Side-chain changes in a minibinder against an XRE-family helix-turn-helix domain

The target was the XRE-family helix-turn-helix domain of a DNA-binding transcriptional regulator from Flavobacteriaceae: MFFVDFCSMSRTRKNPIPEIVVLFGKRIKELRLERKMSQMDVGAALGIDRENIRKYEKGLQEPKLSTIIKFAELFEVDFEKLVSNS

The starting design was a minibinder of 64 residues: QLNLEDPTLRALRERIKRIVRQSKSYEEAIELLSKLVRYYVKNNGISKEKVYKVFEEVIEEEEQ

Computed backbone of the complex, before any changes:
Amino acid sequence: MFFVDFCSMSRTRKNPIPEIVVLFGKRIKELRLERKMSQMDVGAALGIDRENIRKYEKGLQEPKLSTIIKFAELFEVDFEKLVSNS
Amino acid sequence: QLNLEDPTLRALRERIKRIVRQSKSYEEAIELLSKLVRYYVKNNGISKEKVYKVFEEVIEEEEQ
Repeated sequence: MFFVDFCSMSRTRKNPIPEIVVLFGKRIKELRLERKMSQMDVGAALGIDRENIRKYEKGLQEPKLSTIIKFAELFEVDFEKLVSNS
Repeated sequence: QLNLEDPTLRALRERIKRIVRQSKSYEEAIELLSKLVRYYVKNNGISKEKVYKVFEEVIEEEEQ
């Protein structure tokens, strides 16, 4: 018998996180996995705690603009592509 | 060579500051900053790498 996790969709955050922060998290996770890097590998490369990498990937932590640029440099992509669907 | 006394680079720094302070979202800031890169590279002969270095310096200062 499996326990189903329930997530309140009506829960309100103090400062709503923009949709593109969630997109950023999905994009950096995709890029990390493509390069076969662990969250710890990425954290070591950027000087960022692994826990913060986890939060970014889940859209739970709003990155500074400078942080977005650092991820783009690590993965060798243009920084605008980390926050754009198209 | 990066020259902070250069009027062109001083103007670039001010435009970056305005974008960071006045943008309503990351997407808006990224779009405007990307246009600045293309403008300065095309019209002022400044390398893309030098423009990105100015971006990093100014943005980190604003984030203090």

The site centred on the target's helix running from Leu65 to Glu73, together with nearby Phe79 and Val83. It offered a hydrophobic patch bordered by lysines and acidic residues, which the binder faced with its second and third helices. All structures and effects on binding were computed, and none was measured.

The first mutant had arginine in place of Glu63, in the binder's third helix. The glutamate had rested against the target's Lys64 and hydrogen-bonded to the backbone of Leu65 and Ser66, as well as to the Ser66 side chain. This mutant ranked lower than the starting design. It could not be placed reliably on the target, probably because arginine cannot accept hydrogen bonds as a carboxylate does.

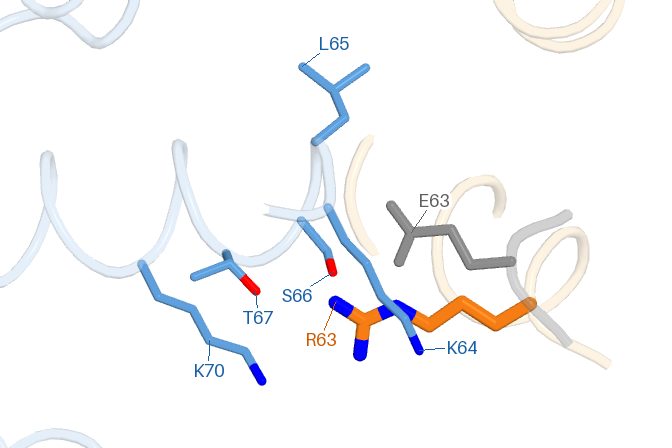
Arginine (orange) in place of Glu63 (gray), overlaid on the earlier pose, with the target's Lys64, Leu65, Ser66 and Lys70 in blue. Here and below, any dashes link polar atoms that lie close in one sampled model; the text goes by what most predictions agree on, which may be fewer bonds.

Next came isoleucine in place of the same hydrogen-bonding Glu63. It too ranked lower, and its pose was uncertain. A hydrocarbon side chain presumably left the target's backbone amides without a partner.

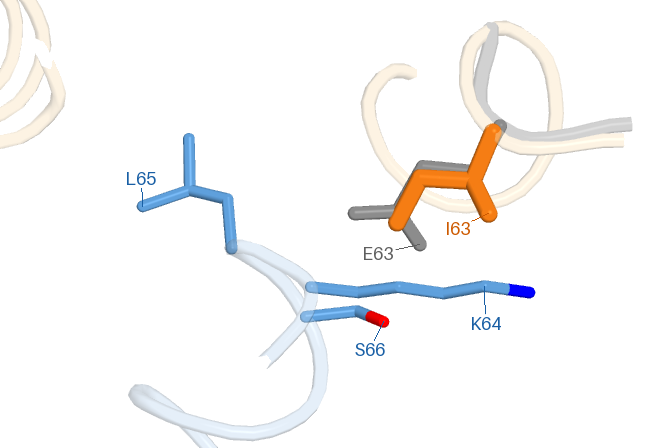
Isoleucine in place of Glu63, overlaid on the earlier pose beside the target's Lys64, Leu65 and Ser66.

In the second helix, glutamate was tried in place of Tyr26, which had touched the target's Ile20, Pro63 and Ile68 and hydrogen-bonded to the Pro63 backbone. The result ranked lower, leaving the starting design ahead. No dependable pose emerged, but a charged group was likely a poor substitute for a ring among nonpolar neighbours.

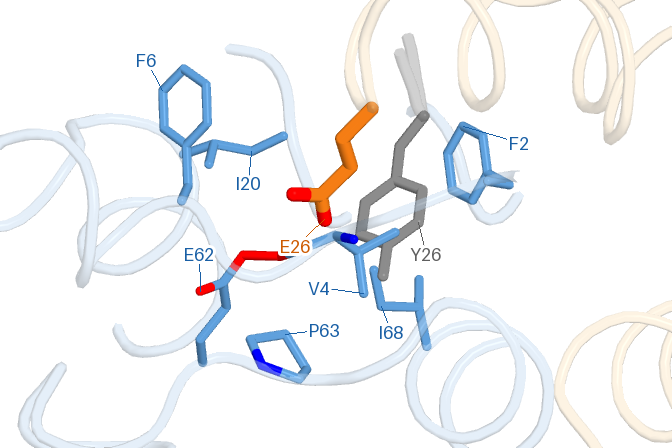
Glutamate in place of Tyr26, with the target's Phe6, Ile20, Pro63 and Ile68.

Another mutant carried arginine in place of Glu56, a third-helix residue that had leaned on the target's Ile69, close to the like charge of Glu73. It ranked higher and became the best design so far. The arginine lay against the target's Lys70 and formed a salt bridge with Glu73, which the binder's Tyr52 now also touched. Turning repulsion into attraction was the likely benefit.

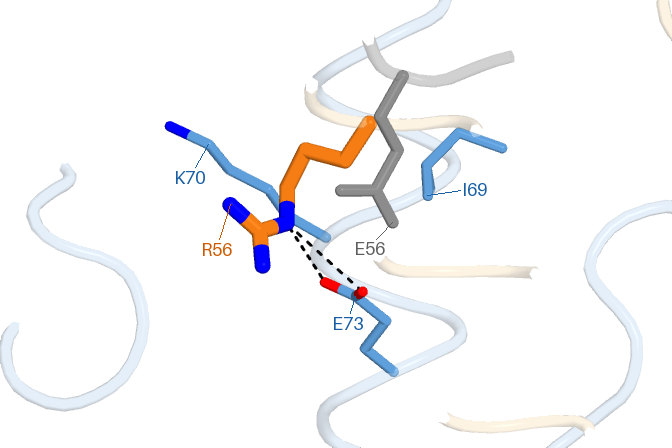
Arginine in place of Glu56, with the target's Ile69, Lys70 and Glu73.

One turn along that helix, alanine went in place of Ile59, which had contacted the target's Leu65 and Ser66. The mutant ranked higher, and the alanine was kept. It touched the same residues, while the binder's Arg56 gained contact with the target's Ile69 and the binder's Val37 lost contact with Phe79. Perhaps the smaller side chain let the helix settle differently.

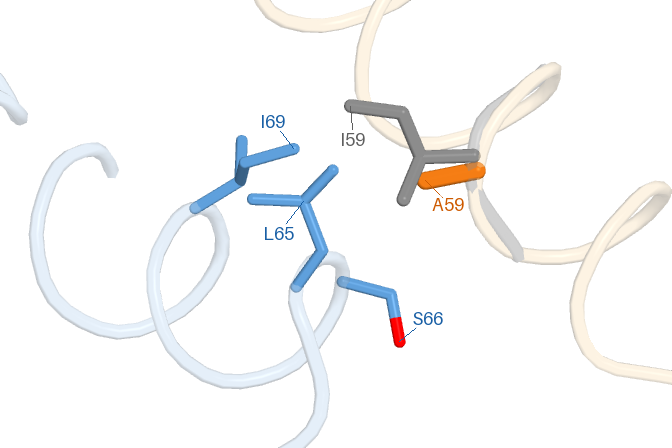
Alanine in place of Ile59, with the old binder overlaid on the new pose beside the target's Leu65, Ser66 and Ile69.

Then came arginine in place of Glu49, a third-helix residue with no lasting contact with the target. This design ranked higher and was carried forward. The arginine found no regular partner either, so contacts did not explain the gain. A better charge match to the target's acidic residues was one possibility.

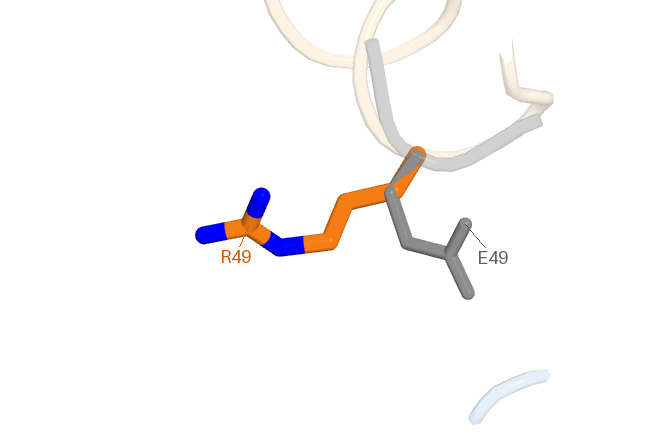
Arginine in place of Glu49, with no target residue close enough to be drawn.

The next mutation put arginine in place of Lys53, which had made a backbone hydrogen bond with the target's Glu73. The ranking was essentially unchanged, so lysine stayed. Arginine only grazed Glu73, and retaining the positive charge apparently made the exchange neutral.

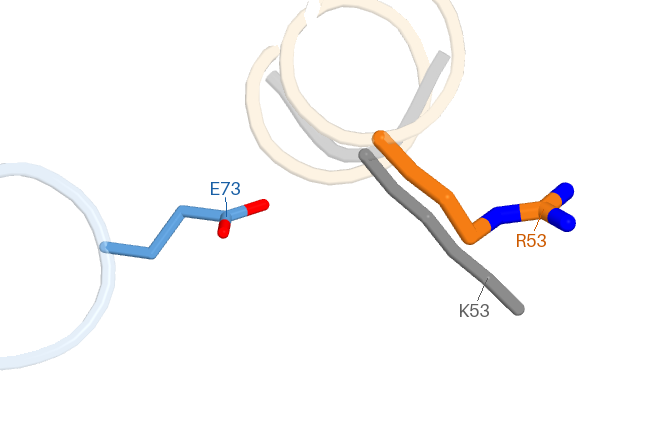
Arginine in place of Lys53, beside the target's Glu73.

Asparagine was then tested in place of Arg56, which had stretched across the target's Ile69 and Lys70 and formed the salt bridge with Glu73. This mutant ranked far lower than the best design so far. Only the Lys70 contact survived, suggesting that asparagine lacked both the reach and the charge for this position.

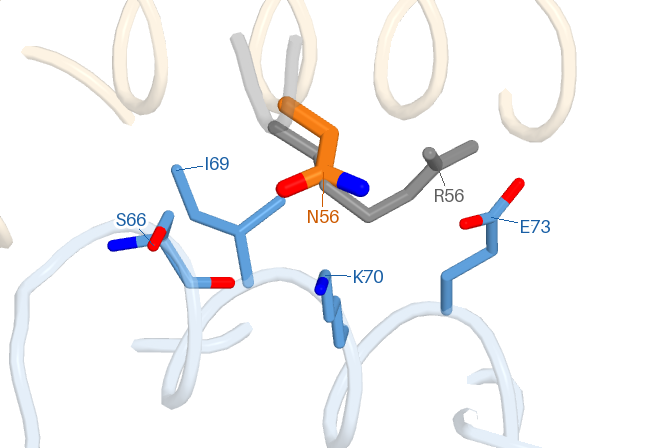
Asparagine in place of Arg56, with the target's Ser66, Ile69, Lys70 and Glu73.

Also in the third helix, leucine went in place of Tyr52. The tyrosine had nestled among the target's Ile69, Ala72, Glu73 and Phe79, with a hydrogen bond to the Phe79 backbone. The leucine version ranked lower and was dropped. It touched only Phe79, so the broad ring and its hydroxyl seemed to offer more than hydrophobicity alone.

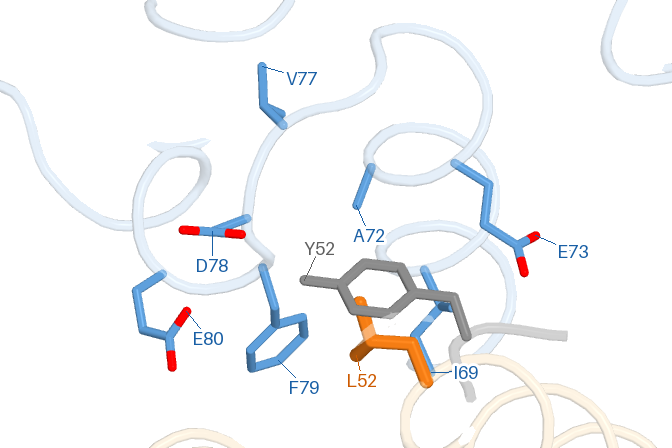
Leucine in place of Tyr52, with the target's Ile69, Ala72, Glu73 and Phe79.

In the loop before the second helix, glycine was tried in place of Lys24, which had no consistent partner on the target. The two designs ranked about level, and lysine was retained. Glycine had no such partner either, so this side chain probably mattered little to the interface.

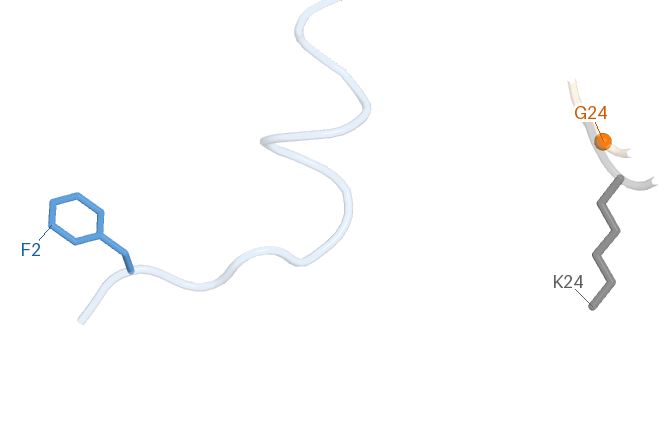
Glycine in place of Lys24, near the target's Phe2.

Aspartate in place of Glu63 shortened the side chain that touched the target's Lys64 and hydrogen-bonded to Leu65 and Ser66. It ranked far lower. Aspartate still met Lys64 and bonded to the Ser66 side chain, but the backbone hydrogen bonds were gone. Backbone amides at the start of a helix lack partners within it, and it appeared to take glutamate's extra methylene group to bring a carboxylate up to them.

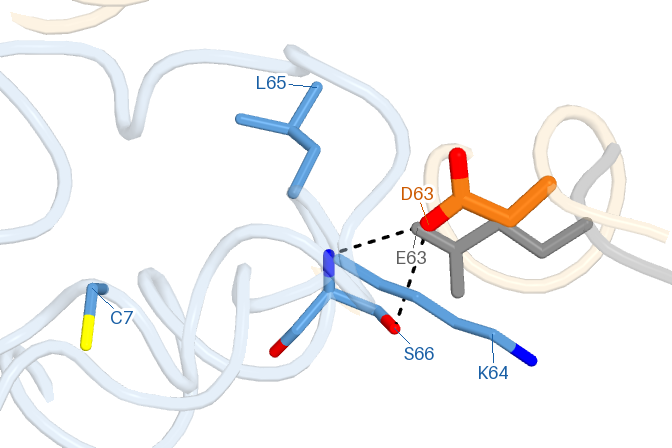
Aspartate in place of Glu63, with the target's Lys64, Leu65 and Ser66.

The following mutant had lysine in place of Leu32, a second-helix residue without sustained target contact. Ranking higher, it became the best design so far. Lysine did not engage the target either, while the binder's Tyr26 lost touch with the target's Ile68, and its Tyr52 with Ala72. These contacts offered no clear reason for the improvement.

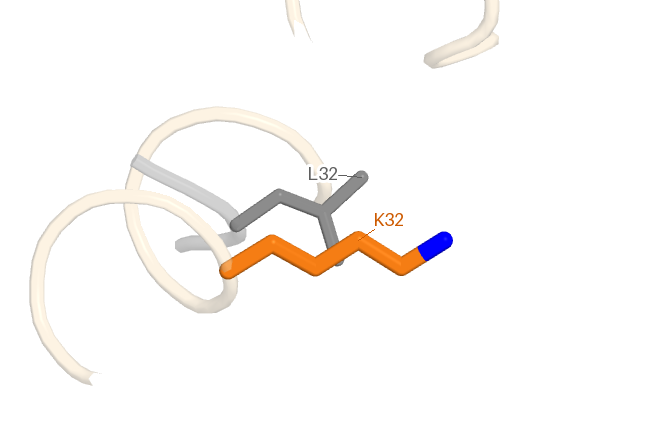
Lysine in place of Leu32, with no target residue close enough to be drawn.

Alanine was next put in place of Arg56, the neighbour of the target's Ile69 and Lys70 and the salt-bridge partner of Glu73. The design ranked far lower. Alanine reached only Ile69, although elsewhere the binder's Ser34 gained a hydrogen bond to the target's Glu80, and its Val37 and Tyr52 gained contacts with Phe79 and Ile69, respectively. As with asparagine, losing the long, positive side chain was the likely cost.

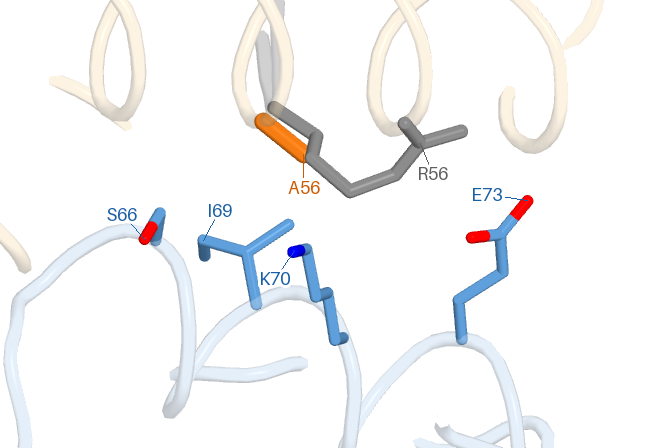
Alanine in place of Arg56, with the target's Ser66, Ile69, Lys70 and Glu73.

Arginine in place of Lys53 came up again, now in the design carrying Lys32, where Lys53 merely brushed the target's Glu73. Once more the rank hardly moved, and the mutation was not adopted. Arginine's contact was just as faint, and a new contact between the binder's Ile30 and the target's Phe6 brought no evident benefit.

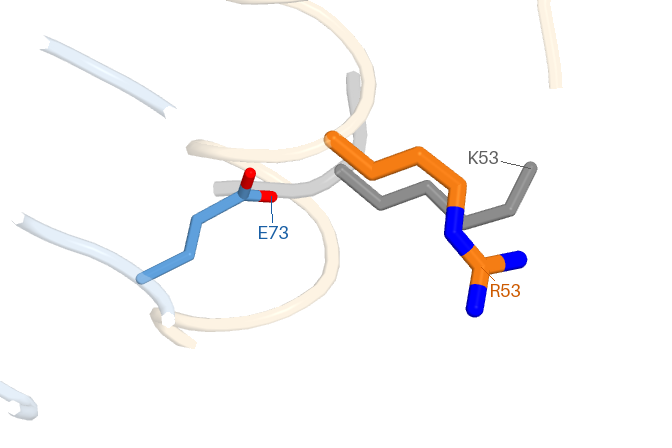
Arginine in place of Lys53, with the target's Glu73 alongside.

Near the start of the third helix, arginine went in place of Lys48, which had formed a salt bridge with the target's Asp78. This mutant ranked lower. Yet the bridge persisted, the binder's Arg49 gained one with the target's Glu76, and its Tyr52 regained contact with Ala72. The contacts therefore did not account for the drop.

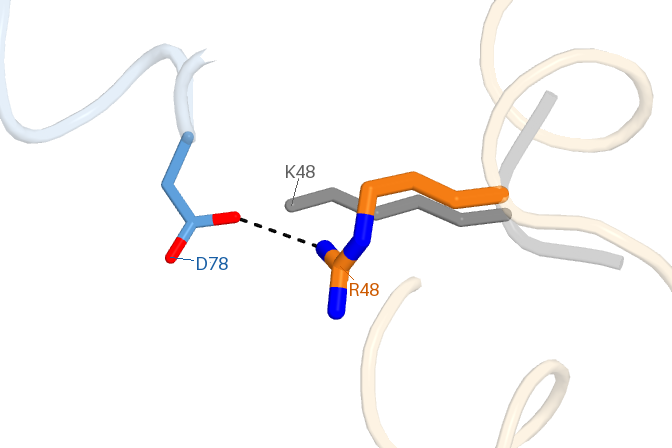
Arginine in place of Lys48, beside the target's Asp78.

Tyrosine was tried in place of Glu63, which lay against the target's Lys64 and Ser66 and still hydrogen-bonded to Leu65 and Ser66. It ranked far lower and gave no trustworthy pose. A bulky, neutral ring presumably could not cap the target's helix as the carboxylate had.

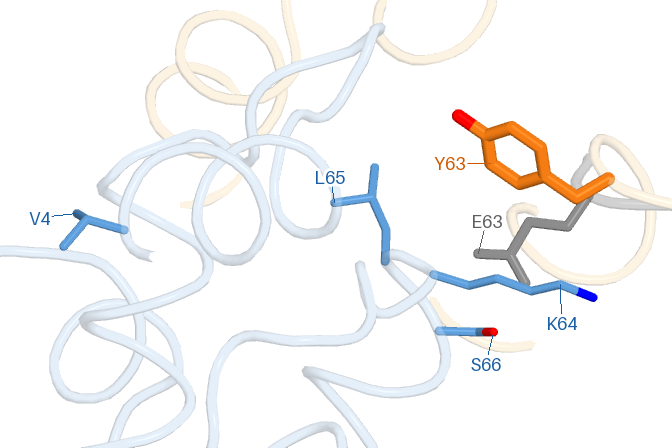
Tyrosine in place of Glu63, with the target's Val4, Lys64, Leu65 and Ser66.

The best design overall combined lysine in place of Leu32, arginine in place of both Glu49 and Glu56, and alanine in place of Ile59. It ranked far higher than the starting design, and its interface was predicted with confidence.

Its sequence was: QLNLEDPTLRALRERIKRIVRQSKSYEEAIEKLSKLVRYYVKNNGISKRKVYKVFREVAEEEEQ

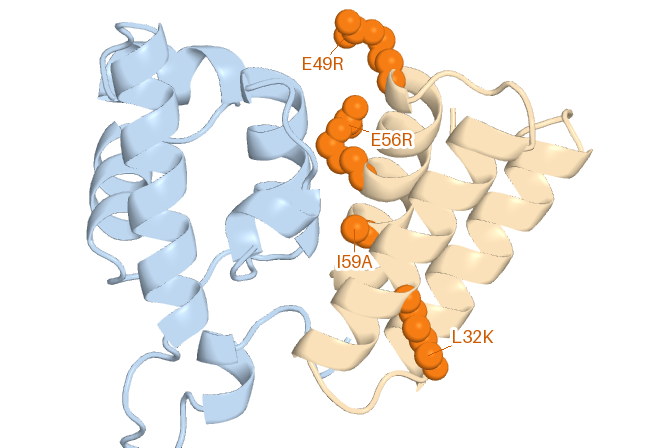
The whole final complex, with the target in pale blue, the binder in pale orange and the side chains that differ from the start as orange spheres.

Taken together, the predictions favored a binder with glutamate at position 63, capping the target's helix at Leu65 and Ser66, and arginine at 56, pairing with the target's Glu73. They preferred tyrosine to leucine at 52, against the target's Phe79, and tyrosine to glutamate at 26, near Ile20. Alanine suited position 59 better than isoleucine, and lysine at 48 was the preferred partner for the target's Asp78. The binder's Ile30 and Phe55 covered more of the hydrophobic patch in the model, though neither was varied.

Away from direct contact, the predictions favored lysine at 32 and arginine at 49, for reasons that remained uncertain. They weighed against an acidic or short neutral residue at 56, the loss of either interface tyrosine tested, and every replacement tried for Glu63, even the closely related aspartate.